Side-chain substitutions in a minibinder against archaeal Ssb

The target is Ssb, a single-stranded DNA binding protein from Archaea.

Target sequence: MIAQLIPGMKDLKINGKIDSKSEKRSVNTRYGKTFVCDVLLKDESGKVELTLWGDQAGLVKEGDNVEIHGAYTTEWQGITKLNIPKSGEIKKV

Starting binder: GNNLSASELRRAIRAIIERIVREGEADARRLGVDPERAAELMRRQGSIIYPLAGTKREAEDMAEEVFAMVMDQIQAEAAAQ

Computed backbone of the complex, before any changes:
Amino acid sequence: MIAQLIPGMKDLKINGKIDSKSEKRSVNTRYGKTFVCDVLLKDESGKVELTLWGDQAGLVKEGDNVEIHGAYTTEWQGITKLNIPKSGEIKKV
Amino acid sequence: GNNLSASELRRAIRAIIERIVREGEADARRLGVDPERAAELMRRQGSIIYPLAGTKREAEDMAEEVFAMVMDQIQAEAAAQ
């Protein structure tokens, strides 16, 4: 349940729908240029911010149902954010 | 091998955080945005790696995400001026 997410959780399995998605933007990383977008992921319990990187940013669109594995949560400016590390996965369902 | 003790992992994470702090400050200076703000956010956000990363590789991956998020935020703050 998304409403139960608090900062500092890891190895999460999350199912939800893409409620909104920002346009992709280019960012410079230590390994070169990549793309990022911010999404709002929702389920019946609530919503959480999720940042998608690289190919993941192009994988999904608003309205898609997704399954996420291996995610972790952080706090960004007082708000819980969901993150998917390279060892994690997001897929459309 | 790649199996670090808890203290070794904590030291590796500190070194990774110190590196992104230096790189973030340098990149902010090059971009003409606030380098001290970049360093502050890198250190603060980088500290979340300690409780989350179980390996050095995971810490490096998380640090890359922190770096990109902070640099994105700093540039957005500057553009809003």

All structures and binding effects described here come from computation, not from measurement.

Round 1 tries M62W+E65F. On the binder's third helix, Met62 rests on target Tyr72, while Glu65 hydrogen-bonds to that tyrosine and touches target Trp53. In the prediction, the variant behaves much like the starting design, which is kept. Trp62 adds contacts with target Lys10 and Pro85, and Phe65 holds on to Trp53 but loses the hydrogen bond. The gain and the loss may cancel.

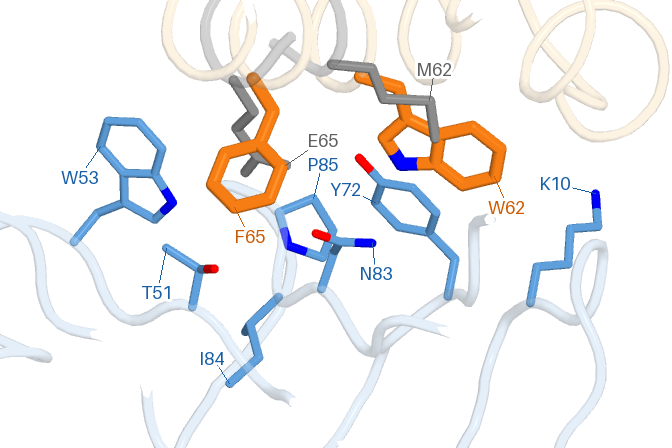
M62W+E65F near target Lys10, Trp53, Tyr72 and Pro85, with old side chains gray, new ones orange and target residues blue. In every panel, a dashed line is a polar contact in that particular model; the discussion ignores those that don't recur across predictions.

Round 2, M62D+E64G, replaces the same methionine along with binder Glu64, which hydrogen-bonds to target Thr29, touches Tyr31 and forms a salt bridge with Arg30. The pair is predicted to lower affinity and is dropped. The variant cannot be placed reliably on the target, so its contacts are unknown. A charge may suit Tyr72 poorly, or glycine may loosen the helix.

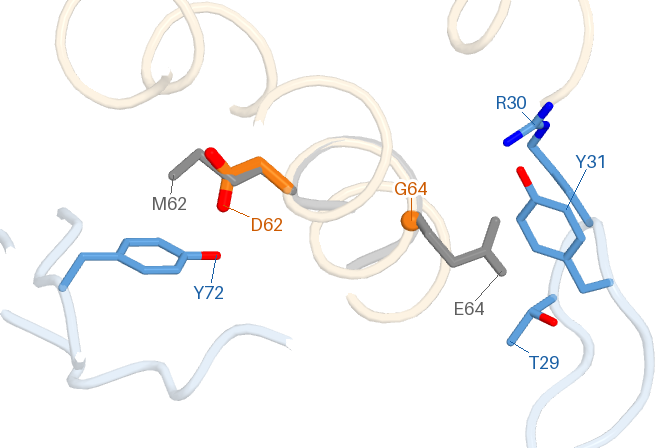
M62D+E64G laid onto the earlier design's pose, beside target Thr29, Arg30, Tyr31 and Tyr72.

Round 3 is I20Y+I48V. Binder Ile20, on the first helix, grazes target Arg30, and Ile48, on the second, sits against target Thr74. Bearing both substitutions, the binder is expected to bind about as strongly as before, and neither is kept. Tyr20 stays at the fringe and Val48 still reaches Thr74, which probably explains the tie.

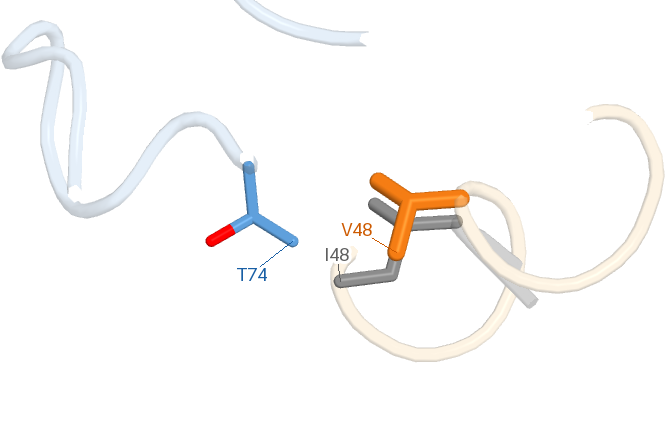
I48V beside target Thr74.

Round 4, F67S, removes a binder ring that lies against Thr29 and Arg30 in a target loop. Introducing it leaves predicted binding intact, and the starting design stays. Ser67 makes no lasting contact with the target, so the ring appears dispensable here.

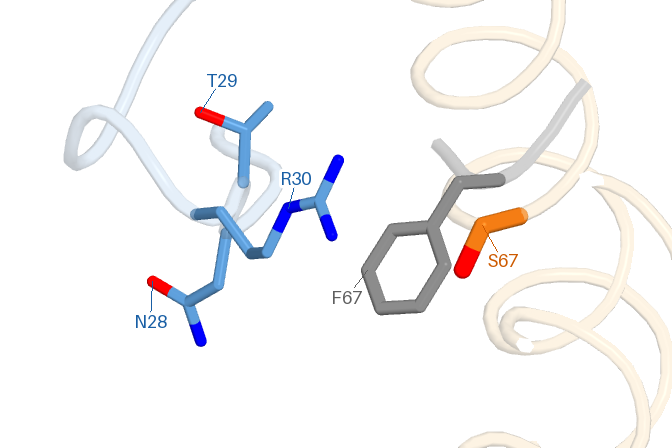
F67S beside target Asn28, Thr29 and Arg30.

For round 5, consider L52H+E65D. Binder Leu52 nestles against target Gly8 and Tyr72, the same tyrosine that Glu65 hydrogen-bonds to. Relative to the best design so far, computed affinity is lowered, and the pair is discarded. No dependable bound structure emerges. Histidine may be too polar for the leucine's place, or aspartate too short, but the two effects cannot be separated.

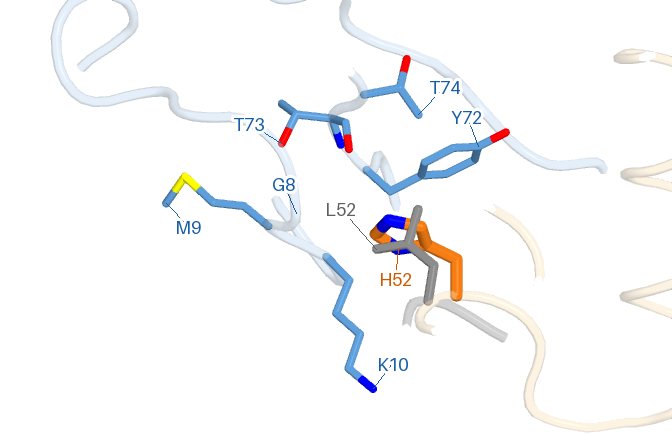
L52H near target Gly8, Lys10 and Tyr72.

Round 6 tests D72I. Binder Asp72 touches Arg25 and Val27 on a target strand and forms a salt bridge with the arginine. The variant is modelled as an equivalent binder and is not adopted. Ile72 retains only the Val27 contact. The salt bridge may be worth little, as is common when water competes for the charges.

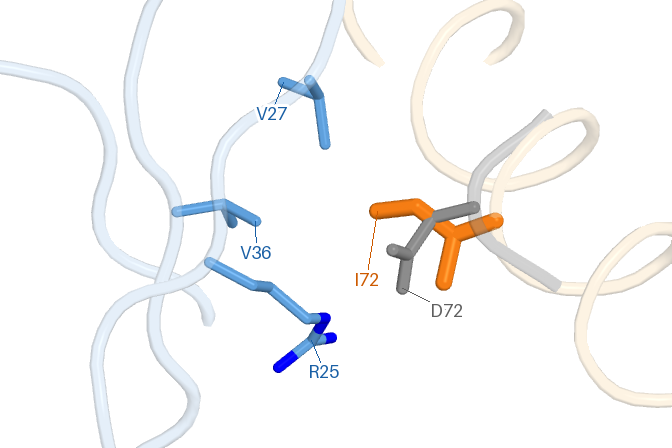
D72I beside target Arg25, Val27 and Val36.

Round 7, M62I+A68K, changes binder Met62, against target Tyr72, and binder Ala68, against target Trp53. The prediction classes the pair as affinity-preserving, and the starting design remains. Ile62 and Lys68 keep those same partners. Position 68 evidently has room for a long side chain, though lysine finds nothing new to touch.

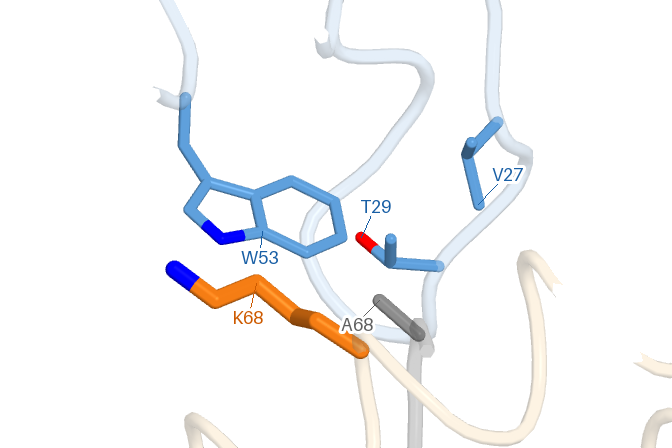
A68K near target Val27, Thr29 and Trp53.

Round 8, F67A, returns to the binder phenylalanine on target Thr29 and Arg30. With alanine there, predicted binding strength is essentially unchanged, and Phe67 stays. Like serine, Ala67 has no stable target contact, further suggesting that a residue can sit in the interface without contributing much.

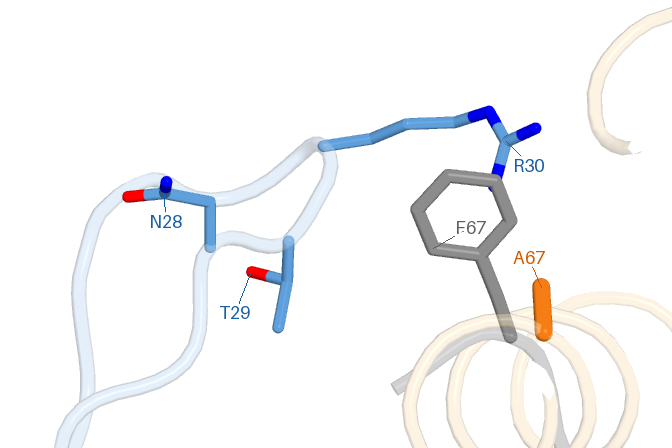
F67A beside target Asn28, Thr29 and Arg30.

Round 9 is D61W+E64D. Binder Asp61 leans on target Lys86, and Glu64 engages the target loop from Thr29 to Tyr31. Introducing the pair is expected to leave binding about where it was, so it is set aside. Trp61 reaches target Ser87 as well as Lys86, while Asp64 keeps only the salt bridge to Arg30. The glutamate's other loop contacts seem either minor or offset by the tryptophan.

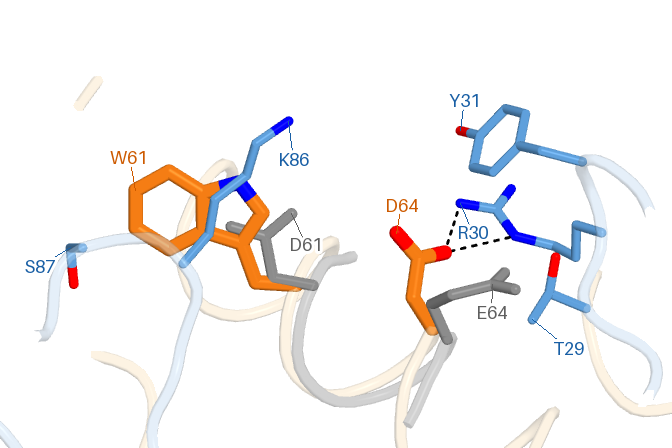
D61W+E64D with target Thr29, Arg30, Tyr31, Lys86 and Ser87.

Round 10 brings I48Q+A76R. Binder Ile48 touches target Thr74, while Ala76 has no regular partner on the target. Against the best design so far, predicted affinity rises sharply, and both substitutions are carried forward. Gln48 keeps Thr74, extends to target Glu75 and hydrogen-bonds to its backbone. Arg76 lies against target Arg25 despite their shared positive charge. An amide pairing with a strand's backbone is a plausible source of the gain, but this round alone cannot divide the credit.

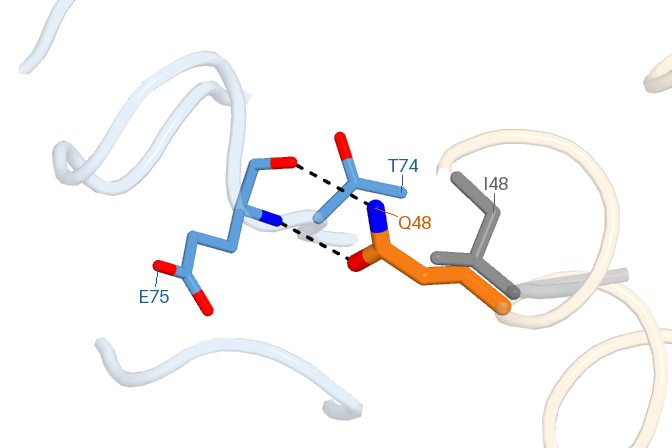
I48Q beside target Thr74 and Glu75.

Round 11, Q48M, exchanges the binder glutamine on target Thr74 and Glu75 for a nonpolar side chain of similar length. The variant behaves as a badly compromised binder in the prediction, so Gln48 stays. Met48 touches only Thr74 and cannot make the backbone hydrogen bond. Since Arg76 is still present, the loss traces to position 48, most likely to the missing amide.

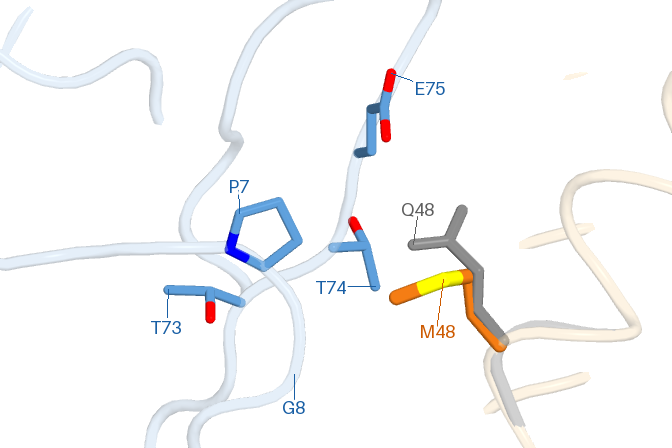
Q48M near target Thr73, Thr74 and Glu75.

Round 12, Q48V+V70I, alters that glutamine again, together with binder Val70, which rests on target Trp76. The pair is computed to be strongly affinity-lowering and is dropped. Ile70 still meets Trp76, but Val48 loses Glu75 just as methionine does. Valine is tolerated in round 3, presumably because the isoleucine it replaces there has no hydrogen bond to lose.

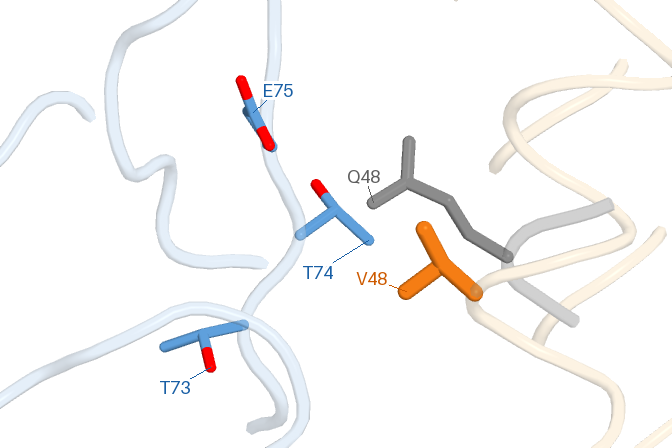
Q48V near target Thr73, Thr74 and Glu75.

Round 13 tries R19L, where binder Arg19 sits close to another positive charge, target Arg30. Carrying leucine, the binder is predicted to hold the target with similar strength, and Arg19 is retained. Leu19 only brushes Arg30. Any repulsion it relieves is probably small, perhaps because flexible arginines can move apart.

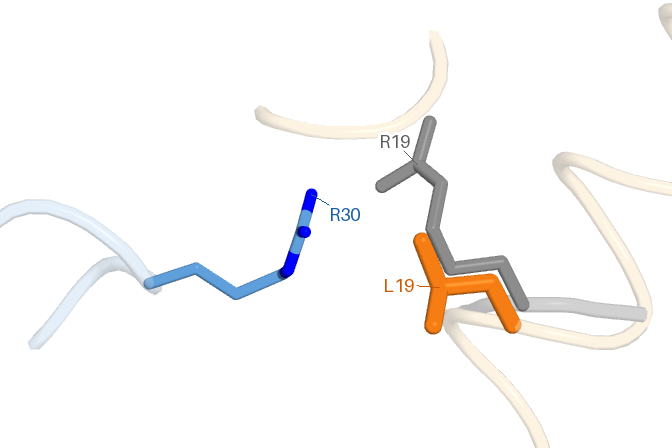
R19L beside target Arg30.

Round 14 is V70W+Q75H. Binder Val70 contacts target Trp76, and Gln75 lightly touches target Asn28. Introducing the pair lowers modelled binding, and neither is kept. Despite its size, Trp70 hardly meets Trp76, and His75 makes no persistent contact. Binder Gln73 also loses its hold on target Trp76 and Gln77. The bulky ring may disturb this patch, although the histidine could share the blame.

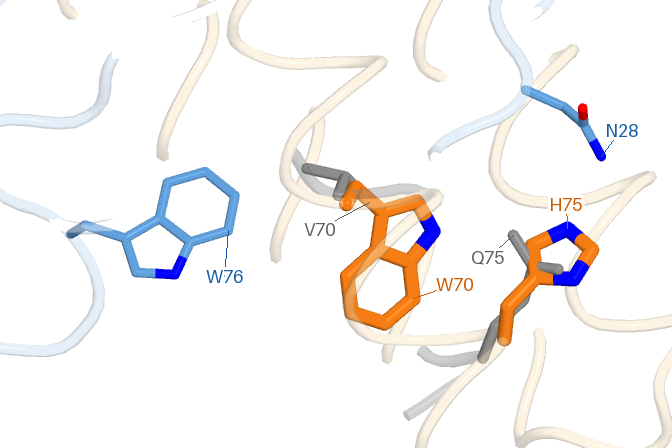
V70W+Q75H with target Asn28 and Trp76.

For round 15, consider A68W, at the small binder residue facing target Trp53. Relative to the best design so far, predicted affinity is raised, and Trp68 is carried forward. It keeps Trp53 and spreads across target Val27, Thr29 and Thr34. On the binder's first helix, Glu23 also gains a hydrogen bond to target Tyr31, and Asp27 meets target Thr29. The broad, flat ring probably covers a surface that neither alanine nor the slender lysine of round 7 can fill.

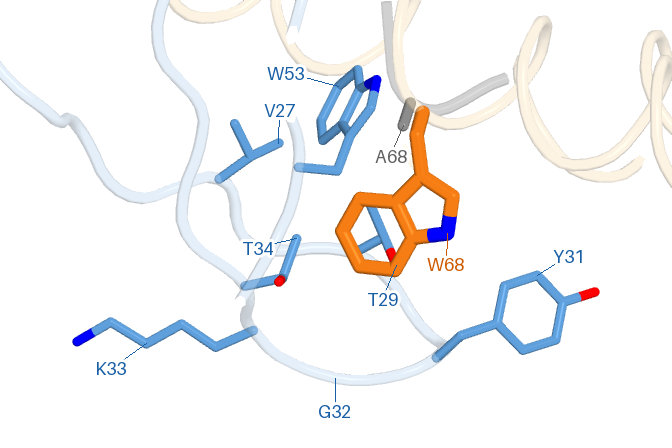
A68W among target Val27, Thr29, Thr34 and Trp53.

Round 16 tests E65H. Binder Glu65 now touches target Asn83 while still hydrogen-bonding to Tyr72. The variant behaves as an equivalent binder in the model, so Glu65 stays. His65 hydrogen-bonds to Asn83 instead, apparently trading one polar contact for another of similar worth.

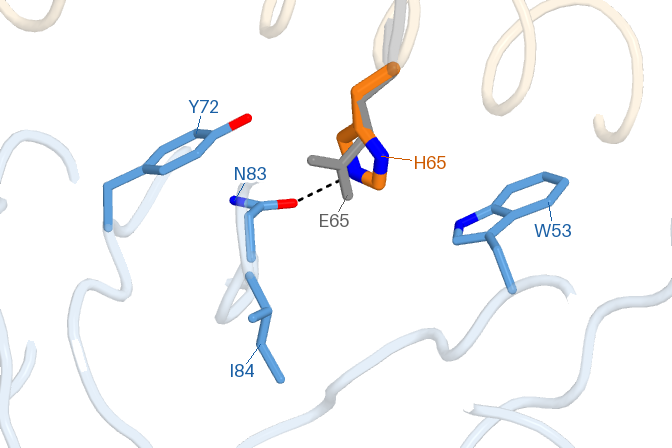
E65H near target Trp53, Tyr72 and Asn83.

Round 17, F67Y, adds a hydroxyl to the binder ring lying along target Thr29, Arg30 and Tyr31. It is predicted to preserve affinity and is not adopted. Tyr67 keeps Thr29 and hydrogen-bonds to the backbone of Arg30, but binder Asp27 loses its own bond to that backbone, which may leave no net gain.

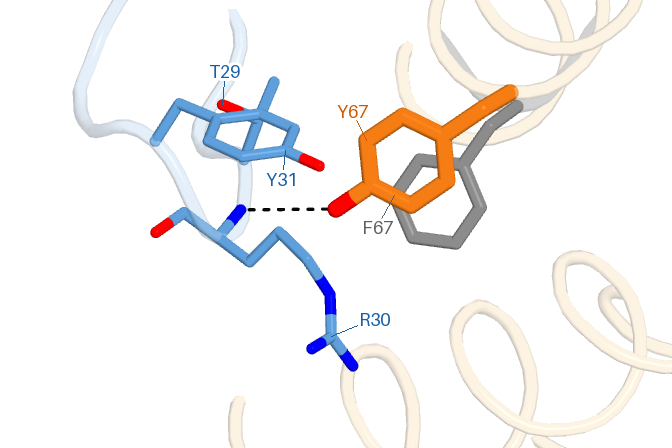
F67Y beside target Thr29, Arg30 and Tyr31.

Round 18 is M69Q. Binder Met69 lies among target Trp53, Trp76 and Lys81. With glutamine there, the binder is expected to bind about as well, and Met69 remains. Gln69 keeps only Trp76 of those partners, but a new hydrogen bond to target Asn83 may compensate.

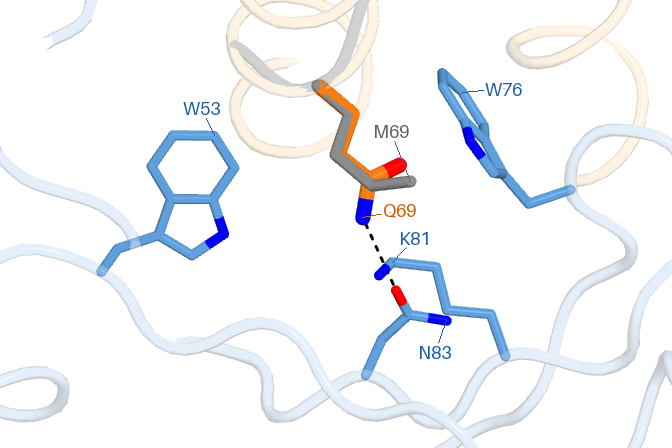
M69Q among target Trp53, Trp76, Lys81 and Asn83.

The best design overall is the one from round 15, carrying I48Q+A68W+A76R. Its predicted binding is far better than that of the start, and its interface is modelled with confidence.

Final binder: GNNLSASELRRAIRAIIERIVREGEADARRLGVDPERAAELMRRQGSQIYPLAGTKREAEDMAEEVFWMVMDQIQREAAAQ

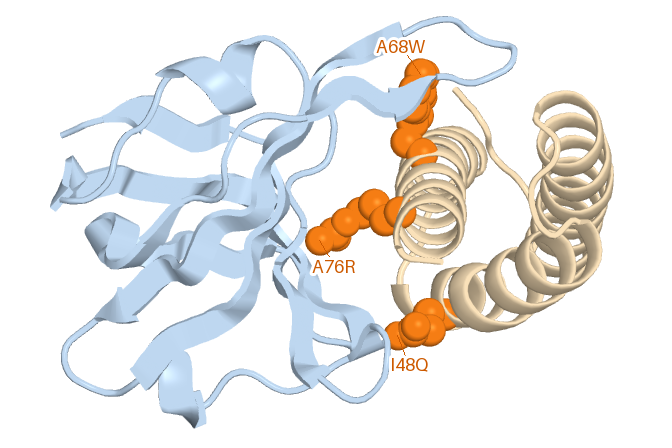
The whole final complex, with the target pale blue, the binder pale orange and the side chains that differ from the start as orange spheres.

The predictions favor two features most clearly. One is glutamine at binder position 48, whose amide reaches the backbone of target Glu75. The other is tryptophan at position 68, spanning target Val27, Thr29, Thr34 and Trp53. Binder Arg76 accompanies them, but its own contribution is never isolated. Around these, the best design keeps nonpolar Leu52 and Met62 on target Tyr72, Val70 on target Trp76, and an acidic residue at position 64, though the evidence for these comes only from paired substitutions.

Binder positions 19, 65, 67, 69 and 72 each accept a single substitution with little predicted effect, so an extra hydrogen bond or a removed like charge is not automatically a gain. Above all, the predictions argue against a nonpolar side chain at 48. With less certainty about which partner is responsible, they also disfavor aspartate at 62 with glycine at 64, histidine at 52 with aspartate at 65, and tryptophan at 70 with histidine at 75.